Student: The target is a yippee-like protein from Streptophytina, possibly just one domain of it, and the binder is a nanobody.

Target sequence: MGRLYLIQLDGRIYSCRNCRSHLAQCDELVSKSFHCRHGKAYLFNTVVNVSVGPLEDRMMTTGKHTVADIFCNSCQQVVGWKYEVAFEKSQKYKEGKFILERAKMVDGDGSDSFPISDGDDE

Starting nanobody: EVQLQASGGGLVQAGGSLRLSCAASRSILDMYAMGWYRQAPGKQRELVASIFWNGRTLYPDSVKGRFAISRDNAENTVYLQMNSLKPEDTAVYYCNTVARGSDAFWGQGTQVTVSS

Co-folded model of the target and the binder:
């Protein structure tokens, strides 16, 4: 039996759009140049207050990956995925890192004022 | 698409118990998580219990030790056993579920009223 215990982050952060639970610090952001089926996605070194779903293999534009969806501990919205394995050598920098979908989060200072497509560089 | 039907609410005296049921229109084996939420008048909806695909459960401190979530995969149903009820537990209770690649699906609420 687990206790719902949410980590509180300081400074500039991203939060769950649905429930405002803290998800990631801005300084953990690696890249804003990812995409998901719902638009832009951001790659982070670490995230908090999420649970990891079952592992799945997916064929992405940058090759085969093993990933797991992540979802908010507080409201259970799927907010992105975690990269477990990247099978292409050039993509291994993603392993252990997290994607948060831009449409699933709000930021503390609103620095992203306009969604744009940066191409497929993930 | 999943349709969820919550039931089992009602009027109960403080200290009493109720068991809520949430029946799904399809198999729940593929769900990442299922949860129960409550919303009292003038308050935000809050989580009261989650059960994950691997059987783990989560509860906030306000209900821990009093509420228990469980699921019956054969009946595609999730339950919330509520014990030692307090007037503060009075709310509309909702269930939800989350699956791969979709927003959460929500059921209609069921009213729980705890009288002192």

Where is the site?

Tutor: It includes the target's N-terminus, M1 to L4, a surface formed by S51 to E56, D69 and F71, and the loop from N73 to V78. Nothing here rests on binding measurements; every structure and effect is predicted. Numbering is sequential along each chain, not by an antibody scheme. Mutations are always in the binder, and each mutant is compared with the incumbent, the best design so far.

Student: Hypothetically, would Y59H in CDR2 make binding worse or better?

Tutor: Neither, by prediction. Histidine, like tyrosine, rests against target M1 and makes backbone hydrogen bonds with G2 and L4. Those bonds need no particular side chain, which probably explains the tolerance. The starting design remains the incumbent.

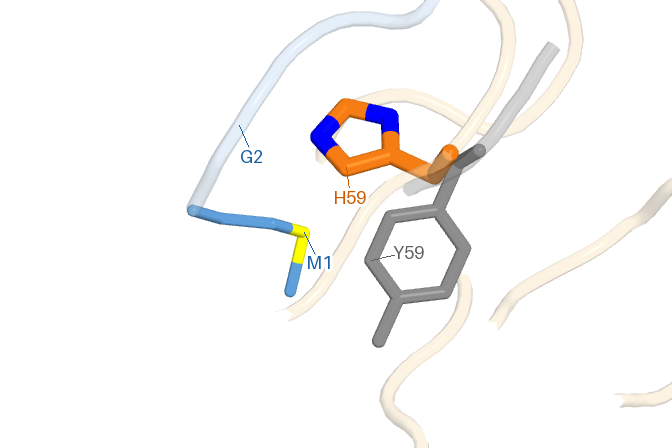
Y59H beside target M1 and G2, with the old side chain gray, the new one orange and target residues blue. In every panel, a dashed line is a polar contact in that particular model; the text goes by what most predictions agree on, which may be fewer bonds.

Student: Is the CDR3 mutant with S102D and D103Q going to bind worse?

Tutor: Yes, it is predicted to, so we leave it. Binder S102 grazes target V78, and D103 hydrogen-bonds to target Q77. The mutant has no reliable pose. Shifting the negative charge along the loop may be unfavorable, but the mutations' effects can't be separated.

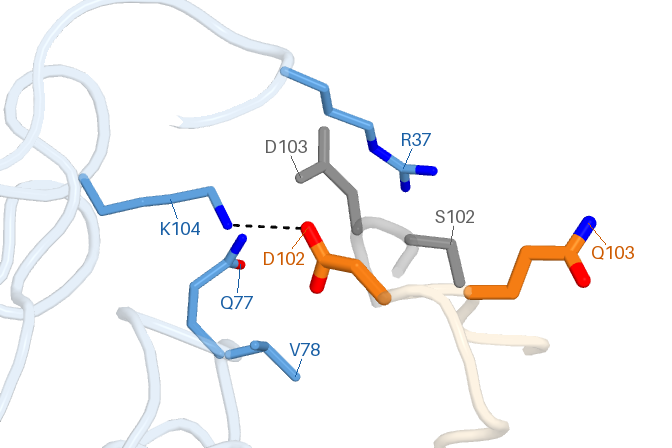
S102D and D103Q with target R37, Q77, V78 and K104.

Student: Would Y32M in CDR1 help or hurt the interaction?

Tutor: It is predicted to help, and becomes the incumbent. Tyrosine lies against target P54, D69 and F71 and hydrogen-bonds to E56 and D69. Methionine keeps the packing without those bonds. A flexible, nonpolar chain may fit this patch better than a rigid ring.

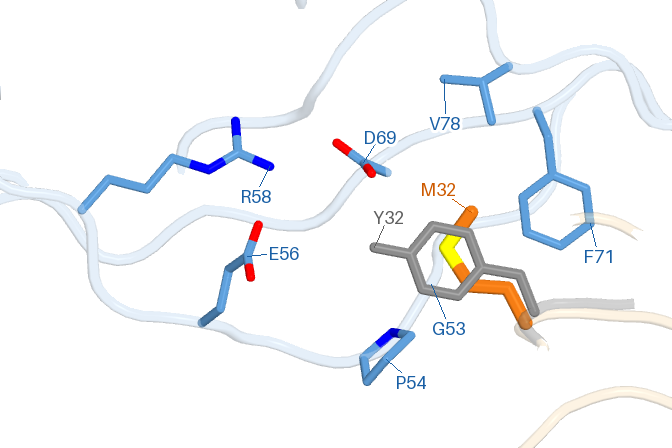
Y32M among target residues including P54, E56, D69 and F71.

Student: Is V98P in CDR3 likely to hurt the interaction?

Tutor: Yes, badly, in the prediction, and it is dropped. Valine sits against target Q76; with proline, the binder can't be placed confidently. Proline restricts the backbone and removes an amide hydrogen, so it may distort the base of CDR3.

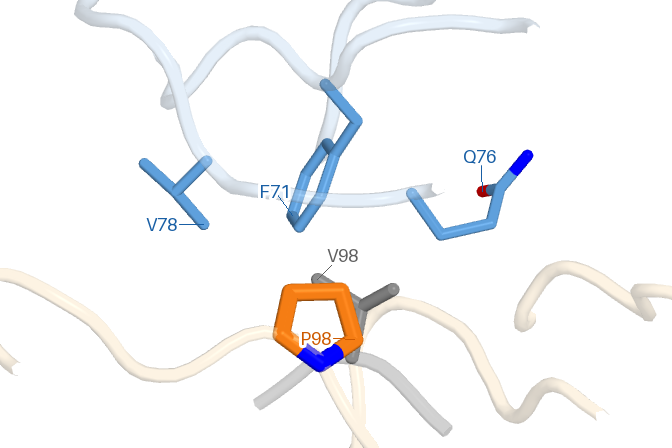
V98P near target F71, Q76 and V78.

Student: Would M32T with A104P make binding worse or better?

Tutor: Worse, as modelled, so the incumbent stays. The shorter threonine still touches target P54 and F71 but no longer reaches D69. In CDR3, proline packs against target Q76 and Q77, which alanine only brushes. The lost reach may be the cost, though this pair alone can't establish that.

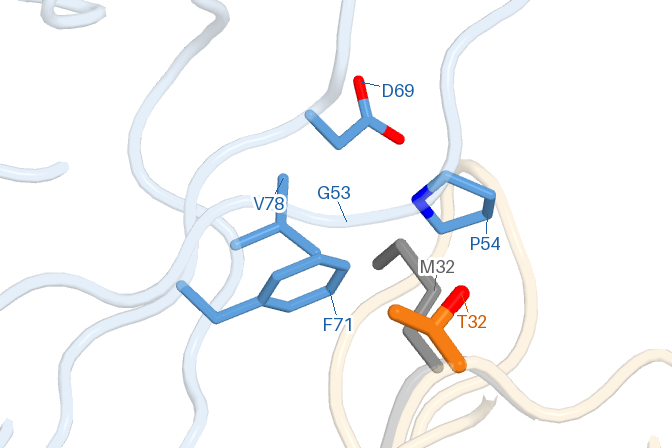
M32T facing target G53, P54, D69, F71 and V78.

Student: Is the mutant with N96T and V98H going to bind worse?

Tutor: Yes, the prediction is far worse, and neither is kept. Binder N96 hydrogen-bonds to target Q76, and V98 leans on that same glutamine. No dependable pose emerges afterward. A shorter polar group and a bulkier ring could each upset the fit there.

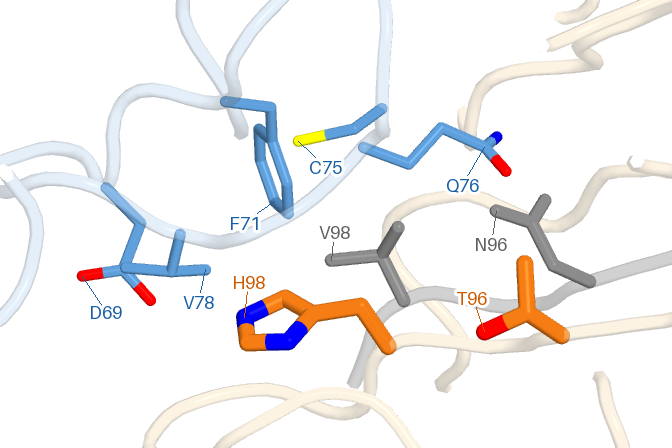
N96T and V98H around target F71, C75, Q76 and V78.

Student: Would S50N in CDR2 help or hurt?

Tutor: It is predicted to hurt this incumbent greatly, and is set aside. Serine hydrogen-bonds to target Q76, while the mutant's pose is uncertain. Asparagine can form hydrogen bonds too, so the contacts leave the result unexplained.

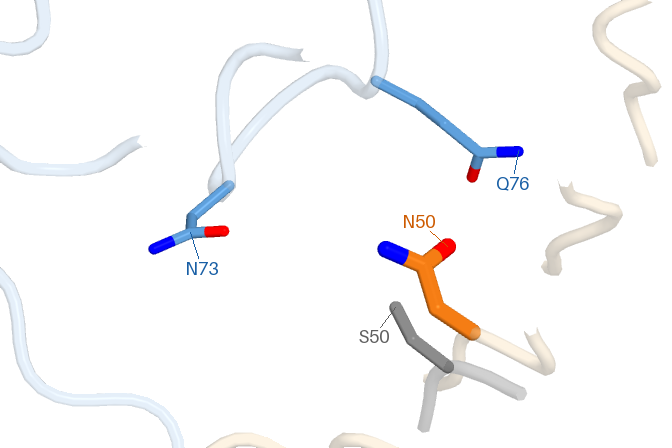
S50N next to target N73 and Q76.

Student: Is Y59R likely to hurt?

Tutor: No, predicted binding stays about the same, and so does the incumbent. Arginine preserves the packing on target M1 and the backbone bonds to G2 and L4, although binder G101 loses a backbone hydrogen bond to target R37. Again the main chain seems to matter most at position 59.

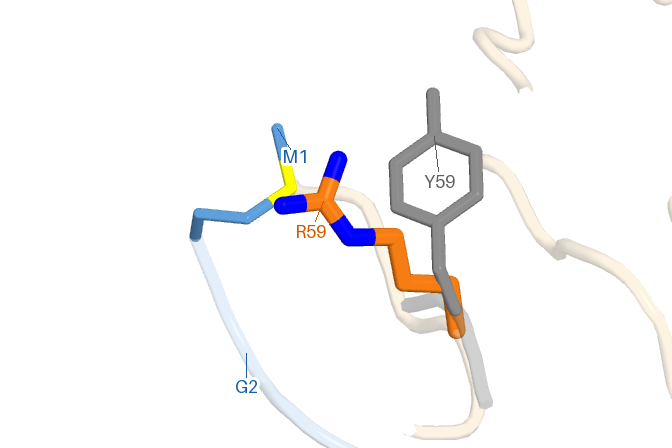
Y59R alongside target M1 and G2.

Student: Would F52Q with Y59H make binding worse or better?

Tutor: Far better, by prediction, and both enter the incumbent. In CDR2, F52 packs against target S51 and F71. Glutamine keeps the F71 contact and hydrogen-bonds to S51, giving that hydroxyl a polar partner. H59 retains tyrosine's contacts, while binder L58 leaves target L4. Since Y59H alone made little difference earlier, F52Q probably supplies the gain.

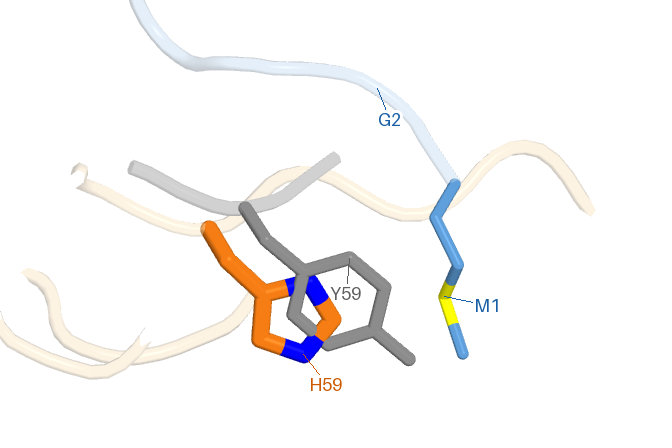
Y59H with target M1 and G2.

Student: Is the A104P mutant going to bind worse?

Tutor: No, it is expected to bind better, and takes over as incumbent. Alanine skims target Q76 and Q77, whereas proline settles against Q77 and may steady CDR3. Contacts also shift elsewhere: binder T57 gains target M1, L58 trades G2 for N73, and V98 loses F71. This suggests M32T was the liability in the earlier pair, though the background differs.

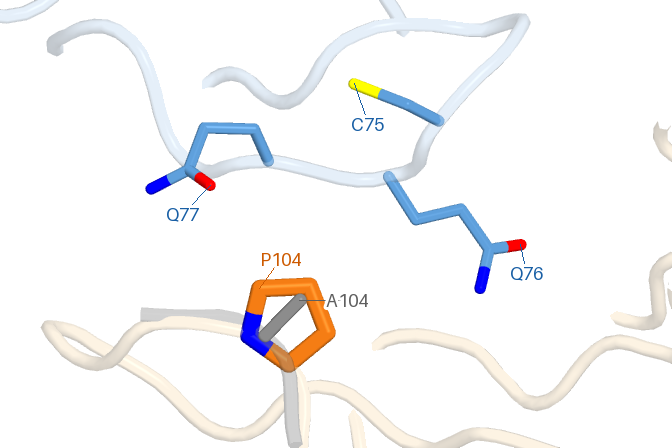
A104P beside target C75, Q76 and Q77.

Student: Would D103R help or hurt?

Tutor: It should hurt severely, according to the prediction, so aspartate stays. In this incumbent, D103 hydrogen-bonds to target Q77 and forms a salt bridge with target K104. Arginine finds no lasting contact, plausibly because the lysine repels it. Some contacts with target M1 and G2 also disappear.

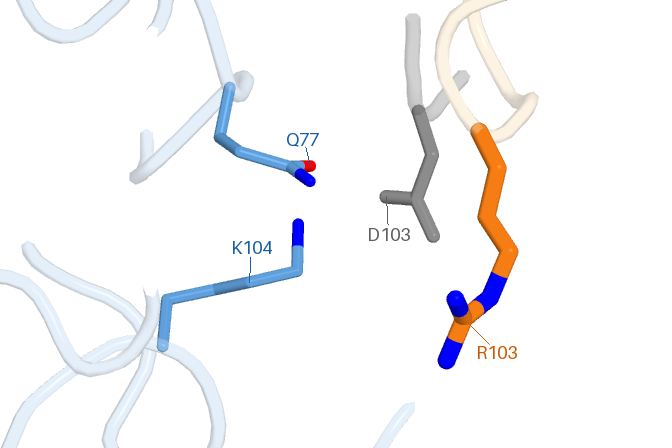
D103R near target Q77 and K104.

Student: Is T57E with V98P likely to hurt?

Tutor: Yes, the predicted loss is large, and the pair is dropped. In CDR2, glutamate keeps threonine's backbone bond to target G2 but not its packing on M1. Proline presses on target F71 and Q76, where valine now only grazes Q76 and V78. Binder Y37 also swaps its hydrogen bond to the target's S74 backbone for one to Q76. Given its earlier result, proline is the likelier cause.

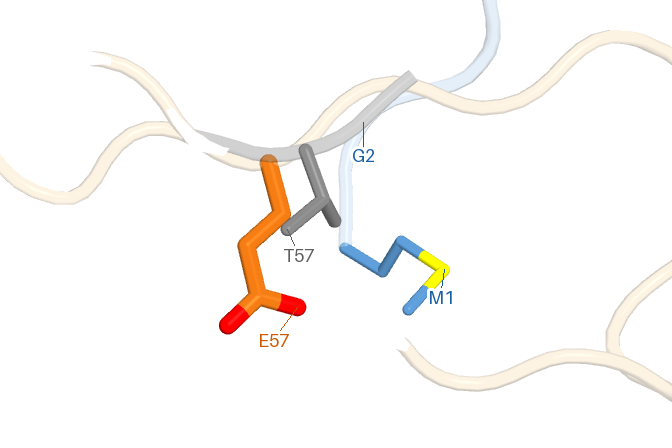
T57E by target M1 and G2.

Student: On the present incumbent, would S50N make binding worse or better?

Tutor: Neither, as computed, and it isn't adopted. Serine now hardly reaches target Q76, while asparagine hydrogen-bonds to it without evident benefit. The contrast with its earlier large penalty suggests that a mutation's effect depends on the surrounding design.

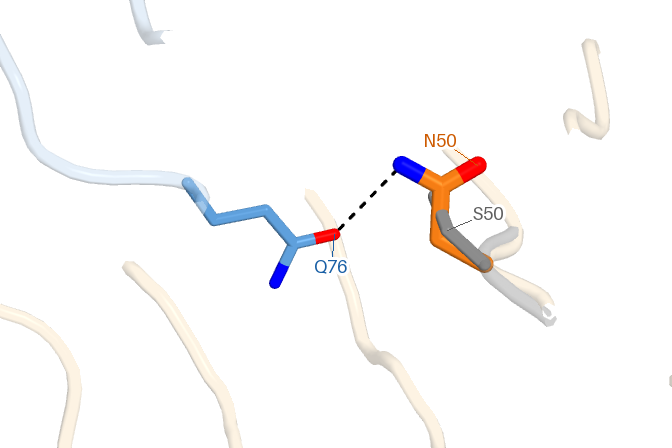
S50N opposite target Q76.

Student: Is the mutant with T57E and A99R going to bind worse?

Tutor: No, about equally in the prediction, leaving the incumbent in place. E57 holds the backbone bond to target G2 and gives up M1, and binder H59 stops packing on G2. In CDR3, arginine only brushes target V78, as alanine does, so its charge apparently finds no partner.

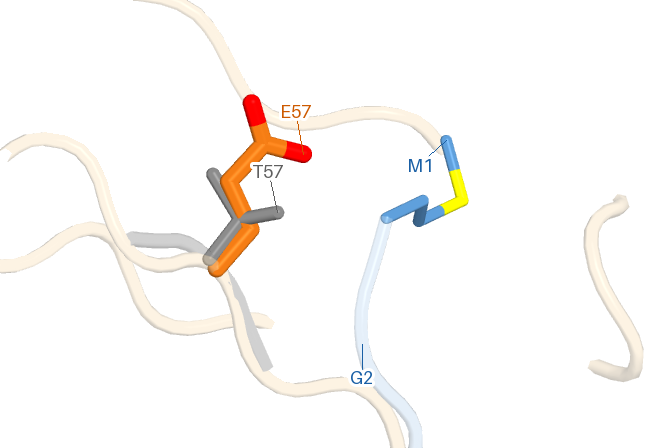
T57E in relation to target M1 and G2.

Student: Would D30S with A99R help or hurt?

Tutor: Neither, really, by prediction, so we carry neither forward. Position 30 in CDR1 has no stable target contact with either side chain, and position 99 still just skims target V78. Packing around target M1 and G2 shifts, but both mutations appear too peripheral to matter.

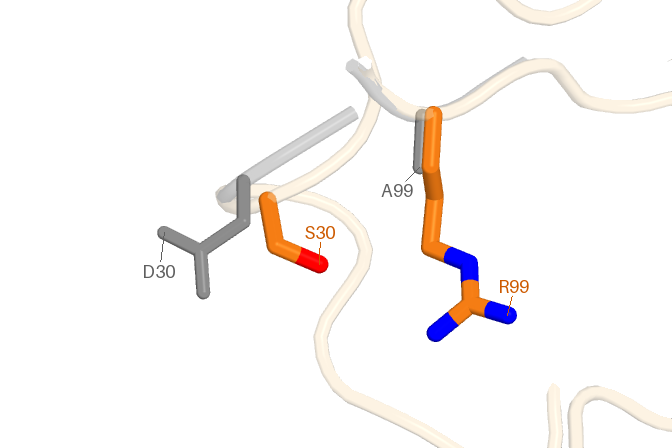
D30S and A99R, with no target residue close enough to draw.

Student: Is T57E alone likely to hurt?

Tutor: No, the modelled interaction is about the same, and the incumbent stands. The backbone bond to target G2 survives, while packing on M1 and some of binder H59's contacts with G2 go. These seem dispensable, which strengthens the case against V98P in their shared mutant.

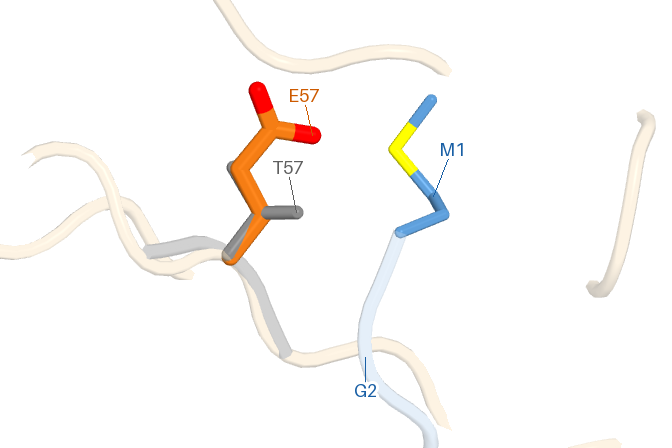
T57E close to target M1 and G2.

Student: Would M32L with V98P make binding worse or better?

Tutor: Worse, in the prediction, and neither is retained. Leucine touches target P54 and F71 but misses D69, while proline again presses on F71 and Q76. CDR3 rearranges: A99 gains a backbone bond to target V78, N96 loses its bond to Q76, and R100 moves its salt bridge from target E56 to D69. Proline may be responsible, so leucine's own effect is unclear.

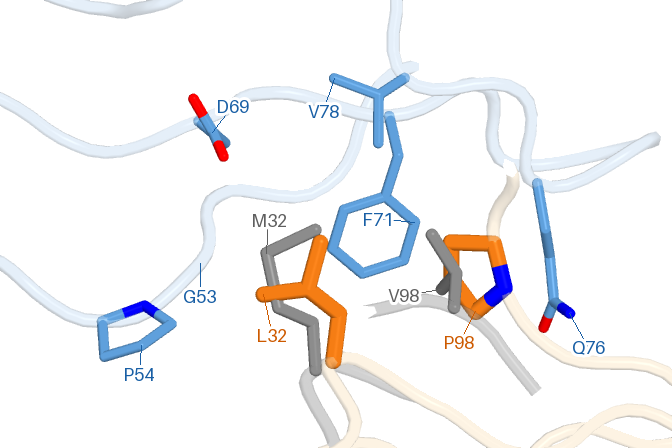
M32L and V98P with target residues including P54, D69, F71 and Q76.

Student: Is the mutant with V98G and R100K going to bind worse?

Tutor: Yes, far worse as predicted, so it is discarded. Valine lightly touches target Q76 and V78, while R100 lies against target P54 and forms a salt bridge with E56. The mutant has no trustworthy pose. Glycine may loosen CDR3, and lysine lacks arginine's broad hydrogen-bonding tip; either could contribute.

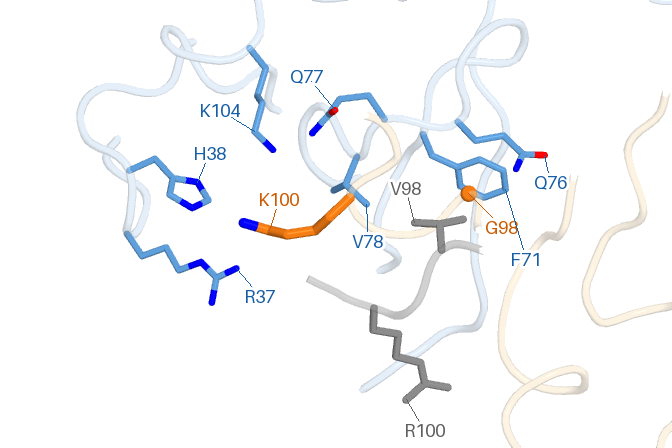
V98G and R100K laid onto the earlier design's pose, near target residues including F71, Q76 and V78.

Student: Would D103V help or hurt?

Tutor: It is predicted to hurt a great deal, and isn't kept. Valine merely grazes target Q77, losing aspartate's hydrogen bond there and its salt bridge to target K104. As valine is uncharged, removing the carboxylate seems costly even without repulsion.

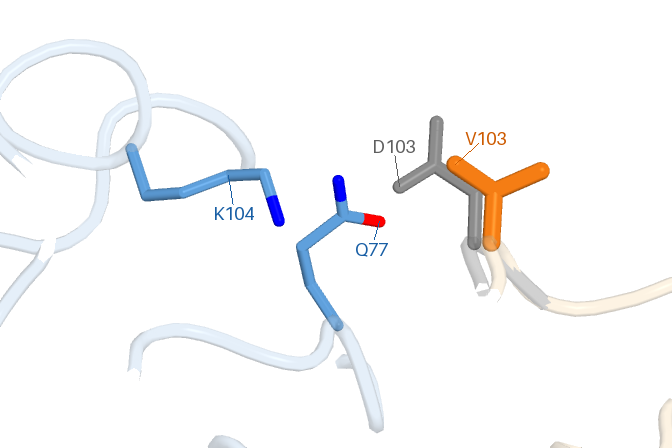
D103V beside target Q77 and K104.

Student: Which design is best overall?

Tutor: The incumbent carrying Y32M, F52Q, Y59H and A104P. Its predicted binding is far better than the starting design's, with a confidently modelled interface.

Final nanobody: EVQLQASGGGLVQAGGSLRLSCAASRSILDMMAMGWYRQAPGKQRELVASIQWNGRTLHPDSVKGRFAISRDNAENTVYLQMNSLKPEDTAVYYCNTVARGSDPFWGQGTQVTVSS

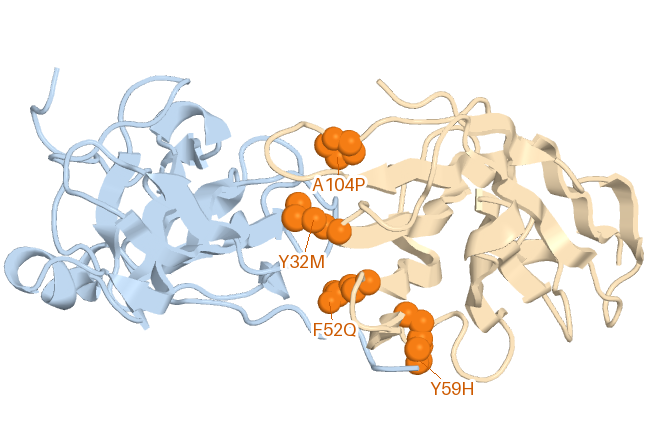
The final complex, with the target pale blue, the binder pale orange and side chains that differ from the start as orange spheres.

Student: What does this target want from a binder?

Tutor: The predictions favor a flexible, nonpolar methionine at binder position 32, spanning target P54, D69 and F71, and glutamine at 52, bonding to S51 while touching F71. In CDR3 they favor aspartate at 103 for target Q77 and K104, and proline at 104 against Q77. The best model also retains binder N96 bonded to target Q76, R100 paired with E56, D61 paired with R3, and Y37 bonded to the backbone of S74 and C75.

Binder positions 57 and 59 hold the target's N-terminus largely through backbone bonds and tolerate the side chains tried, as do the peripheral 30 and 99. The predictions argue against replacing D103 with a basic or nonpolar residue, against disturbing V98, especially with proline, and more tentatively against shortening the side chain at 32.